# Antibody against a bacterial FabA/FabZ-type dehydratase: mutations at the HC and LC loops

The target is a bacterial beta-hydroxyacyl-(acyl-carrier-protein) dehydratase of the FabA/FabZ family, enzymes that work in fatty acid synthesis. The chain used here may be one domain of it. The binder is an antibody Fv, with heavy chain HC and light chain LC, each numbered sequentially from its first residue.

Target sequence: MRPQPRPEAPVEGFFRFDPEAPLYREHFPGNPVVPGTLIIHAFLELLEPTGPWQPRRFRFLRFVPPGEYRYTVEPVEPGCVRCCLWRDGTAAVRGECVR

Starting design: VH: EVQLVQSGAEVKKPGASVKVSCKASGYTFTSYTMYWVRQAPGQGLEWIGEIKPRIIILNFNEKFKSRATLTVDTSTSTAYLELSSLRSEDTAVYYCARQDDLHYWGQGTLVTVSS VL: DIQMTQSPSSLSASVGDRVTITCKASQNVLSTVAWFQQKPGKAPKGLIRSATTLLSGVPSRFSGSGSGTDFTLTISSLQPEDFATYYCQQHSIGRRTFGQGTKVEIK

Structure prediction before any mutation:
């Protein structure tokens, strides 16, 4: 018997990390990178209406330069969602949020 | 006092674009999600999309995703909806609304699309 | 997509009546439901957030209940100014969906 889908619908949208934000000028010039903590914060802010949520098992598989990136949030089980940030069709960041 | 003041009515031809503004006052603009809703004559409310101004988070109704652009100008506390490739069924009143405990709405902007 | 189905689509009622409007979500939306009132030619006005929380300045005759998939707006004693169209809205993760509306008309 397979588990039924849980009540939170799968969702996708976009995060935009402004290339002109001052924090990226403090990295080496010509190679700015979005900090992993900012990416996790973006997911937590997205999820806030149904919160509180706690992030876990976030993996940063590829560098994320400033720019616009598709995110997905997919229910895994009640109170657990899988969070992914996509770069060029592959996951750059993957993790879970739980409540 | 929180206020959302929208730009004036627009008349457009099919295939054109429209850009509706929503100027916010009375609160910290970057702290709240702004979302956009439309209402065709005699019809219900239809969500278009939303934008969080602090870290830009963009979510859209799939129906509008390819044609709608949401932007903000934090220096003027103004949100914008641009809808392209207009058709007669896009004739509606367009509203901005702020998400929070008080659910503030703009006064609406009538966009008429006709030949 | 999460659908919000309102019932009834319209109703006729008299001043003083108790009015109940329901909204059913196609999926569990927890308590992320708001209720709005709209009068002809006007922007919607918020009534209830988070399924049960009355917004500031909204008369106490309005109340909301429910969680998960089944939600109710109740007007305990209908007043002349309450004849309007009412909408529910879910606001779970990254999406907002309105019900189709319930028109409350004077009998």
């Amino acid at each position: 018997m397979r588990p039924q889908p849980r009540p939170e619908a799968p969702v996708e949208g976009f995060f935009r990390f402004d290339p002109e934000a001052p924090l990226y000028r403090e990295h080496f010039p010509g190679n700015p990178v979005v900090p992993g903590t900012l990416i996790i914060h973006a997911f937590l802010e997205l999820l806030e209406p149904t919160g509180p949520w706690q992030p876990r098992r976030f993996r940063f598989l590829r560098f994320v330069p400033p720019g616009e990136y598709r995110y997905t949030v997919e229910p895994v089980e009640p109170g657990c969602v899988r969070c992914c940030l996509w770069r060029d069709g592959t996951a750059a960041v993957r993790g879970e949020c739980v409540r | 006092e929180v206020q959302l003041v929208q730009s004036g009515a627009e008349v457009k031809k099919p295939g054109a674009s429209v850009k509706v503004s929503c100027k916010a006052s009375g609160y910290t603009f970057t702290s709240y999600t702004m979302y956009w809703v439309r209402q065709a004559p005699g019809q219900g409310l239809e969500w278009i999309g939303e934008i969080k101004p602090r870290i830009i988070i963009l979510n859209f109704n799939e129906k509008f995703k390819s044609r709608a652009t949401l932007t903000v100008d934090t220096s003027t506390s103004t949100a914008y909806l641009e809808l392209s490739s207009l058709r007669s069924e896009d004739t509606a009143v367009y509203y901005c609304a702020r998400q929070d405990d008080l659910h503030y709405w703009g006064q609406g902007t009538l966009v008429t699309v006709s030949s | 997509d999460i659908q919000m189905t309102q019932s009834p689509s319209s109703l006729s009622a008299s001043v003083g009546d108790r009015v109940t409007i329901t909204c059913k979500a196609s999926q569990n939306v927890l308590s992320t439901v708001a209720w709005f009132q709209q009068k002809p030619g006007k922007a919607p006005k918020g009534l209830i957030r988070s399924a049960t929380t009355l917004l500031s300045g909204v008369p106490s005759r309005f109340s909301g209940s429910g969680s998960g998939t089944d939600f109710t707006l109740t007007i305990s004693s209908l007043q002349p100014e309450d004849f309007a169209t009412y909408y529910c809205q879910q606001h779970s993760i990254g999406r907002r969906t309105f019900g189709q509306g319930t028109k409350v008309e004077i009998k």

The site on the target combines a strand running from V11 to F17, helix residues H41, A42, E45, L46 and L47, strand residues E68 and Y71, and loop residues P49, T50 and R99. It is largely nonpolar, with acids at E12, E45 and E68.

In the starting design, CDR-H2 covers much of this surface. HC I55 packs against target L38 and H41, and HC I57 against F15 and L46. The backbones of HC I56 and L58 hydrogen-bond with R16 and F14, while HC N59 hydrogen-bonds to Y71. In the framework, HC K65 forms a salt bridge with E12, although HC E62 places a like charge nearby. The LC contributes L30 on T50, H91 on P49, I93 on V11 and L47, and R95 beside V11 and E12.

Structures and binding verdicts alike are computed estimates of interface quality, with no experiment behind them.

## HC I57E

The first mutation is I to E at HC position 57, in CDR-H2. The isoleucine packs against target F15 and L46. By the model, the mutant is far less likely to bind, so the starting design remains the incumbent. The glutamate cannot be placed with confidence. A likely reason is that a charged side chain is a poor substitute for a nonpolar one between F15 and L46.

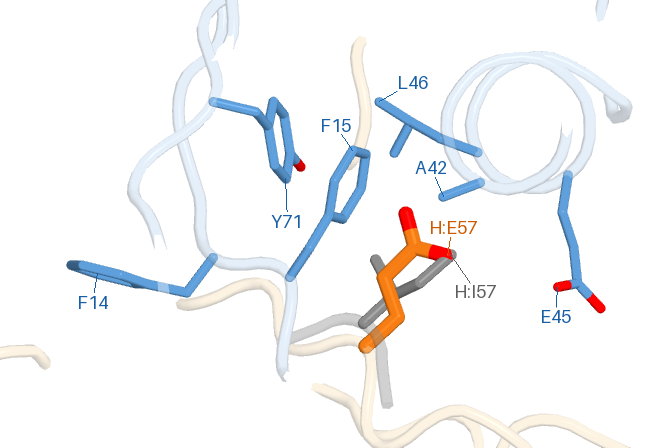
HC I57E laid onto the earlier design's pose, with the old side chain gray, the new one orange and target residues including F15 and L46 blue. These views use one predicted model apiece and draw its polar contacts as dashes; some don't hold up in repeat predictions, and the text doesn't count them.

## HC L58T with LC L30I and T32L

This mutant combines L to T at HC position 58 with L to I at LC position 30 and T to L at LC position 32. HC L58, in CDR-H2, hydrogen-bonds with target F14 through its backbone. In CDR-L1, L30 packs against T50, and T32 lies at the edge of P49 and T50. The predicted effect is negative, and the incumbent stays. None of the three new residues settles into a reliable modelled position. The mutations came together, so the loss cannot be assigned to one of them.

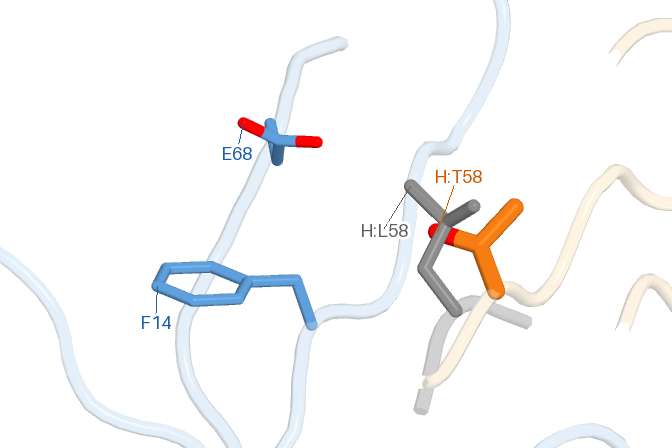
HC L58T, with target residues F14 and E68.

## LC N28E

The next mutation is N to E at LC position 28, in CDR-L1, where the asparagine only grazes target E8. The predicted effect is neutral, and the incumbent is kept. The glutamate makes only slight contact with P5 and E8. A like charge near E8 might be expected to hurt, but the contact is probably too marginal to matter.

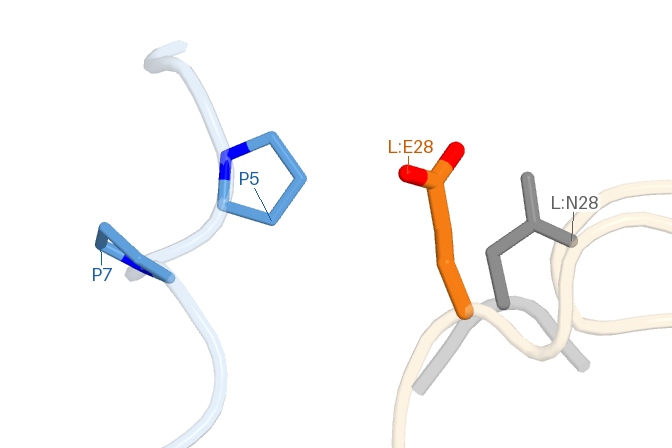
LC N28E, with target residues P5 and P7.

## HC I57L with LC H91Y and G94I

Here I becomes L at HC position 57, H becomes Y at LC position 91, and G becomes I at LC position 94. HC I57 packs against target F15 and L46. In CDR-L3, H91 packs against P49, and G94 lies near V11 and L46. The modelled interaction gets weaker, and the incumbent holds. Yet L57 and Y91 keep their predecessors' contacts, and I94 packs against V11, L46 and V73. Elsewhere LC L30 loses T50, and LC I93 trades L47 for P75. Added contact has not helped the modelled interface overall, and the trio leaves the cause open.

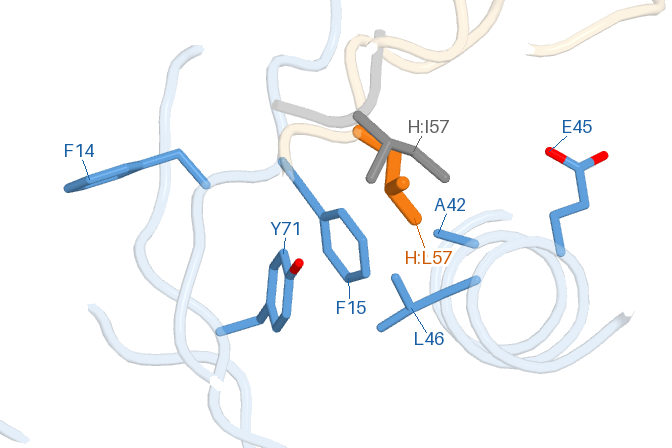
HC I57L, with target residues including F15, A42 and L46.

## LC N28Q

Position 28 of the LC is tried again, now N to Q, starting from the same light contact with target E8. The model sees no real change, so the incumbent is not replaced. The glutamine lies near P5, R6 and E8 without packing firmly on any of them. With acidic and neutral side chains giving the same result, this position appears peripheral.

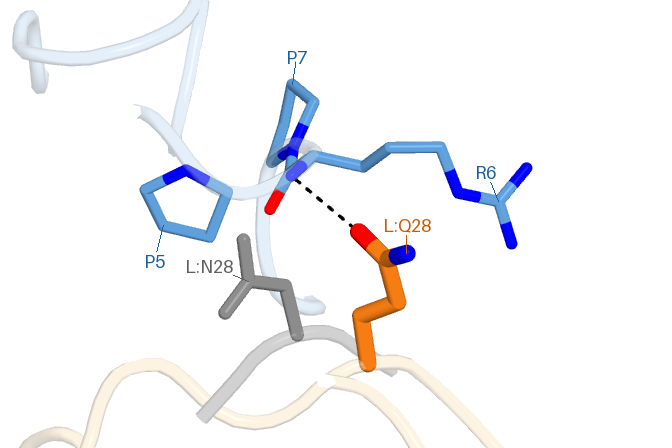
LC N28Q, with target residues P5, R6 and P7.

## HC I56V

This mutation is I to V at HC position 56, in CDR-H2. The isoleucine packs against target R16 and hydrogen-bonds with it through its backbone. The mutant is about as likely to bind as before, by the model, and does not displace the incumbent. Valine keeps both interactions. It is only slightly smaller and equally nonpolar, which probably explains the tie.

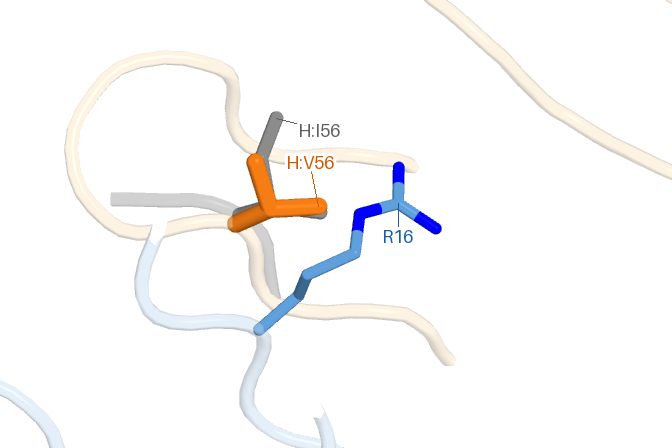
HC I56V, with target residue R16.

## LC T32W

At LC position 32, in CDR-L1, T is changed to W. The threonine sits at the margin of target P49 and T50. The mutant is less likely to bind, by the model, and the incumbent survives. The tryptophan has no dependable modelled position. Its bulk is probably hard to accommodate here.

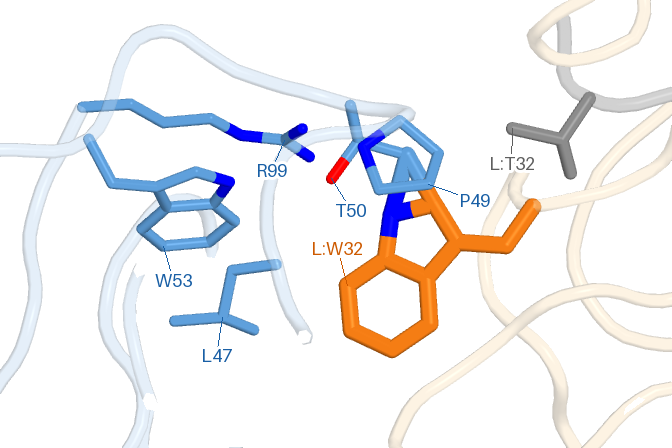
LC T32W, with target residues including P49, T50 and R99.

## LC R95S

The mutation is R to S at LC position 95, in CDR-L3. The arginine packs against target V11, and its side chain hydrogen-bonds to the backbone of E12. The predicted effect is neutral, and the incumbent stays in place. The serine makes no steady contact with the target, so both interactions disappear without a predicted cost. They probably contribute little to the modelled interface.

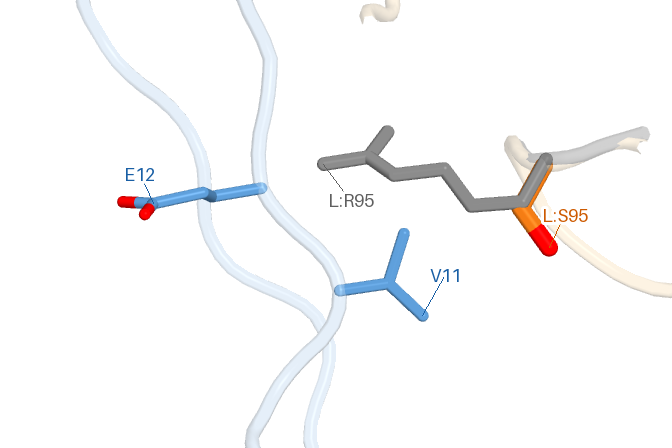
LC R95S, with target residues V11 and E12.

## HC I55G

I is changed to G at HC position 55, in CDR-H2, where the isoleucine packs against target L38 and H41. The modelled interaction gets weaker, and the incumbent remains. The glycine is not placed confidently. With no side chain, it probably cannot replace the lost nonpolar packing.

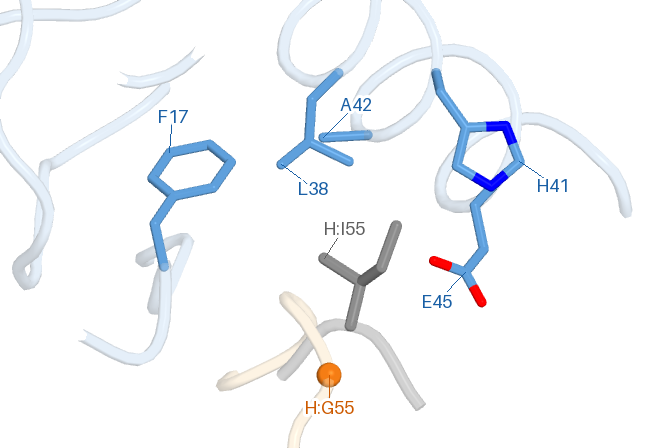
HC I55G, with target residues including L38, H41 and A42.

## HC L58E

HC position 58 returns, this time alone, as L to E. The leucine's backbone hydrogen-bonds with target F14. The predicted effect is negative, and the incumbent is unchanged. The glutamate's modelled position is unreliable. An acidic side chain is probably a poor neighbor for nonpolar F14.

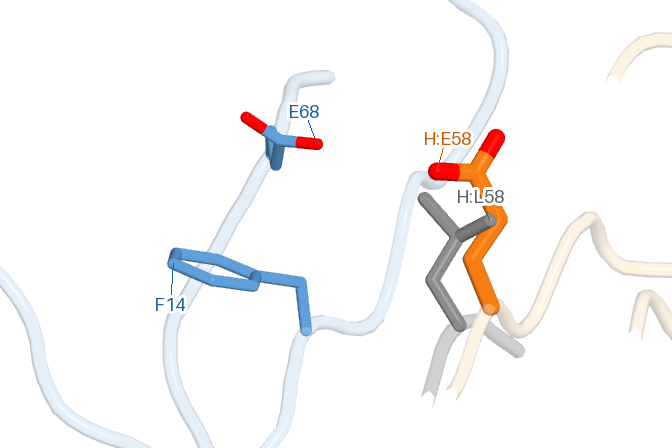
HC L58E, with target residues F14 and E68.

## LC S92N

The mutation is S to N at LC position 92, in CDR-L3. The serine comes only marginally close to target T50. By the model, binding is neither more nor less likely, and the incumbent carries on. The asparagine is no closer to T50, though LC T32 now packs against P49. Swapping one small polar residue for another at the edge probably changes little.

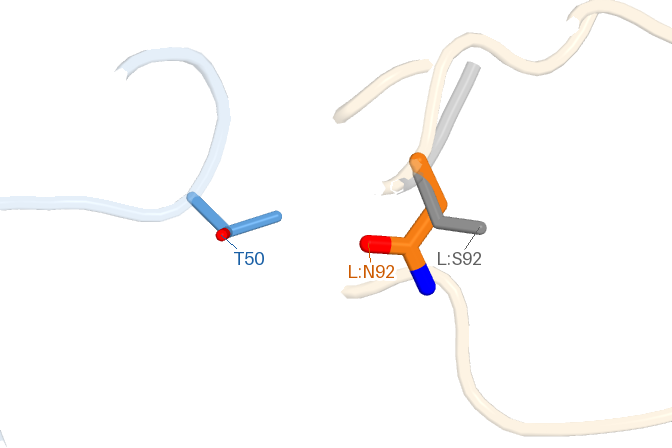
LC S92N, with target residue T50.

## LC I93L, G94L and R95Y

Three neighbors in CDR-L3 change together: I to L at LC position 93, G to L at 94 and R to Y at 95. I93 packs against target V11 and L47, G94 lies near V11 and L46, and R95 contacts V11 and the E12 backbone. The mutant is less likely to bind, by the model, and the incumbent stands. L93 moves to P75, L94 packs against V11, L46 and V73, and Y95 keeps only V11. Losing R95 was neutral by itself, so suspicion falls on 93, 94 or the combination, but nothing here separates them.

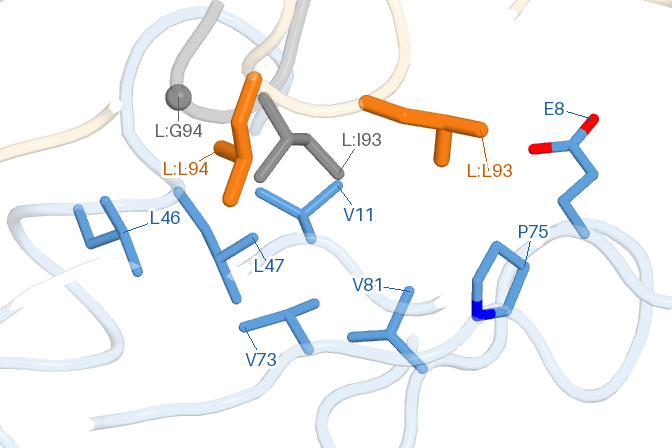
LC I93L and G94L, with target residues including V11, L46, L47 and P75.

## LC H91Y

H to Y at LC position 91, seen earlier within a trio, is now tried alone. The histidine packs against target P49. The predicted effect is positive, and this mutant becomes the incumbent. The tyrosine still packs against P49, now joined by LC T32. Its larger aromatic ring probably covers the proline better.

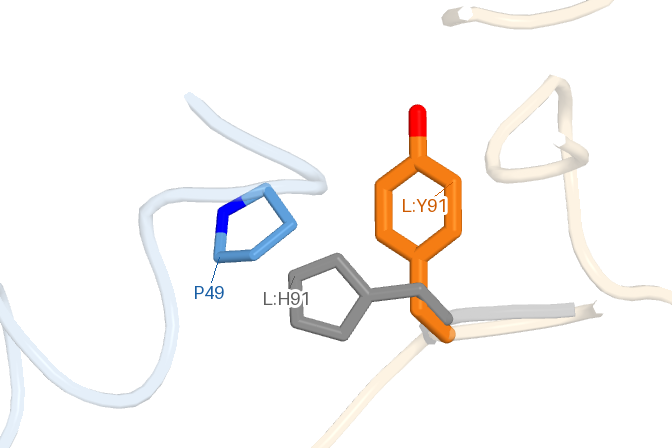
LC H91Y, with target residue P49.

## HC M34I, I55P and L102T

On the Y91 background, M becomes I at HC position 34, I becomes P at 55 and L becomes T at 102. Positions 34 (CDR-H1) and 102 (CDR-H3) have no steady target contact, whereas I55 packs against target F17, L38 and H41. The mutant is more likely to bind, by the model, and takes over as incumbent. P55 packs against H41 and A42, and the salt bridge to E45 passes from HC R54 to K52. P55 is the only changed residue touching the target, but the gain belongs to the trio.

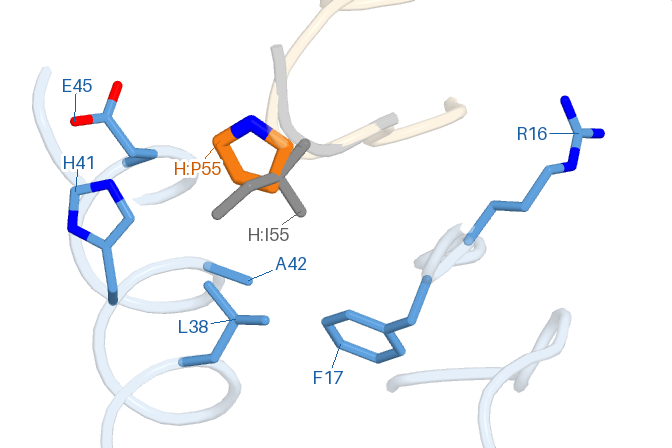
HC I55P, with target residues including F17, L38, H41 and A42.

## HC S31D

The mutation is S to D at HC position 31, in CDR-H1, where the serine has no steady target contact. The predicted effect is neutral, leaving the incumbent as it was. The aspartate does not reach the target either, which probably explains why the added charge goes unnoticed.

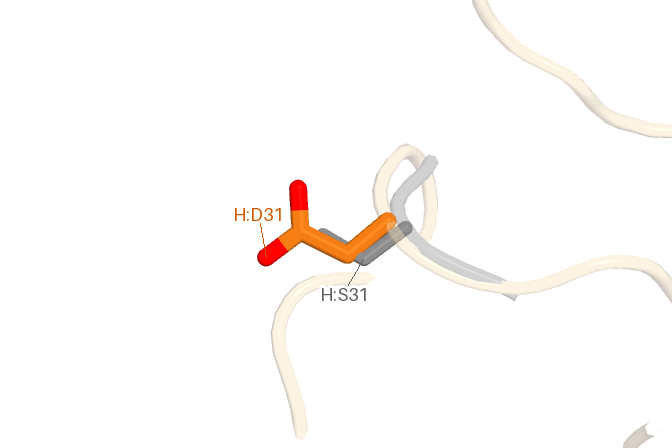
HC S31D, with no target residue close enough to be drawn.

## HC P53L

P is changed to L at HC position 53, in CDR-H2. The proline has no steady contact with the target. The modelled interaction gets stronger, and this mutant becomes the new incumbent. L53 does not touch the target, while HC K52 loses its salt bridge with E45 and P55 no longer packs against H41. The contacts therefore do not explain the gain.

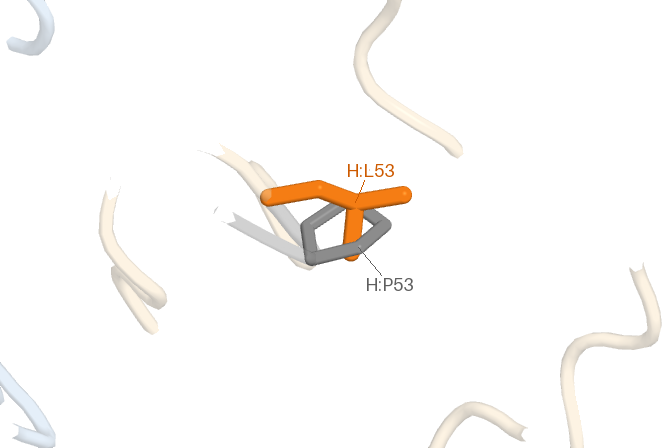
HC P53L, with no target residue close enough to be drawn.

## HC R54I, I56L and N59G

Three CDR-H2 residues change: R to I at HC position 54, I to L at 56 and N to G at 59. R54 lies near target H41 and E45, I56 packs against R16 and bonds to it through its backbone, and N59 hydrogen-bonds to Y71. The predicted effect is strongly negative, and the incumbent is retained. L56 preserves both R16 interactions, and K52 regains its salt bridge with E45, but G59 loses the bond to Y71. That loss is a plausible contributor, though the trio does not isolate it.

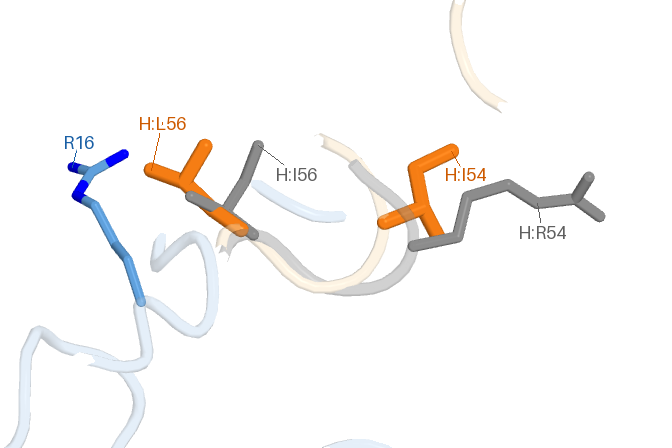
HC I56L and R54I, with target residue R16.

## HC P55L

The last mutation is P to L at HC position 55, where the proline packs against target F17 and A42. The mutant is less likely to bind, by the model, so the incumbent keeps its place. L55 packs against L38, H41 and A42, and R54 forms a salt bridge with E45. The contact list looks richer, so it does not account for the loss.

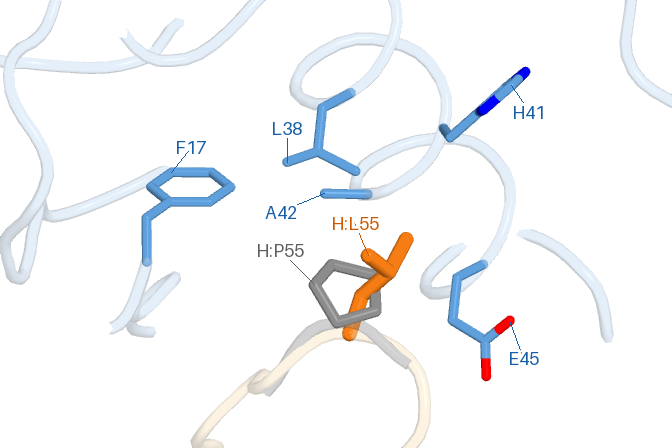
HC P55L, with target residues including F17, L38, H41 and A42.

## The final design

The overall best is the P53L mutant, which carries LC H91Y and HC M34I, I55P, L102T and P53L. By the model, it is far more likely to bind than the starting design.

Final design: VH: EVQLVQSGAEVKKPGASVKVSCKASGYTFTSYTIYWVRQAPGQGLEWIGEIKLRPIILNFNEKFKSRATLTVDTSTSTAYLELSSLRSEDTAVYYCARQDDTHYWGQGTLVTVSS VL: DIQMTQSPSSLSASVGDRVTITCKASQNVLSTVAWFQQKPGKAPKGLIRSATTLLSGVPSRFSGSGSGTDFTLTISSLQPEDFATYYCQQYSIGRRTFGQGTKVEIK

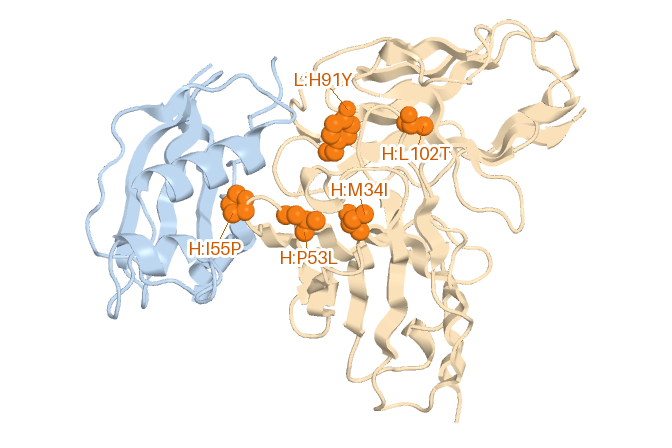
The whole final complex, with the target pale blue, the binder pale orange and the side chains that differ from the start shown as orange spheres.

## What this target wants from a binder

The predictions favor a nonpolar CDR-H2 against the strand and helix. HC position 57 needs a nonpolar side chain facing F15 and L46, and glutamate there is the clearest single mutation to avoid. Leucine keeps the contacts but was tried only within a losing trio. At 58, leucine is preferred to glutamate, and threonine remains an unresolved suspect. Position 56 tolerates valine, with its backbone bond to R16 intact.

HC position 55 is sensitive. Glycine loses to isoleucine and leucine loses to proline, while proline's own gain came alongside two other mutations. Keeping N59, which bonds to Y71, is prudent but not proven by an isolated test. HC K65 pairs with E12 throughout, but was never varied.

On the LC, the predictions favor tyrosine at 91 against P49 and advise against tryptophan at 32. Bulky residues at 94 appear only in losing combinations, so they deserve caution. Positions 28 and 92 tolerate the changes tried, as does 95 when arginine becomes serine.

More contacts do not guarantee a better prediction: P53L gains while losing some, and P55L loses while adding some.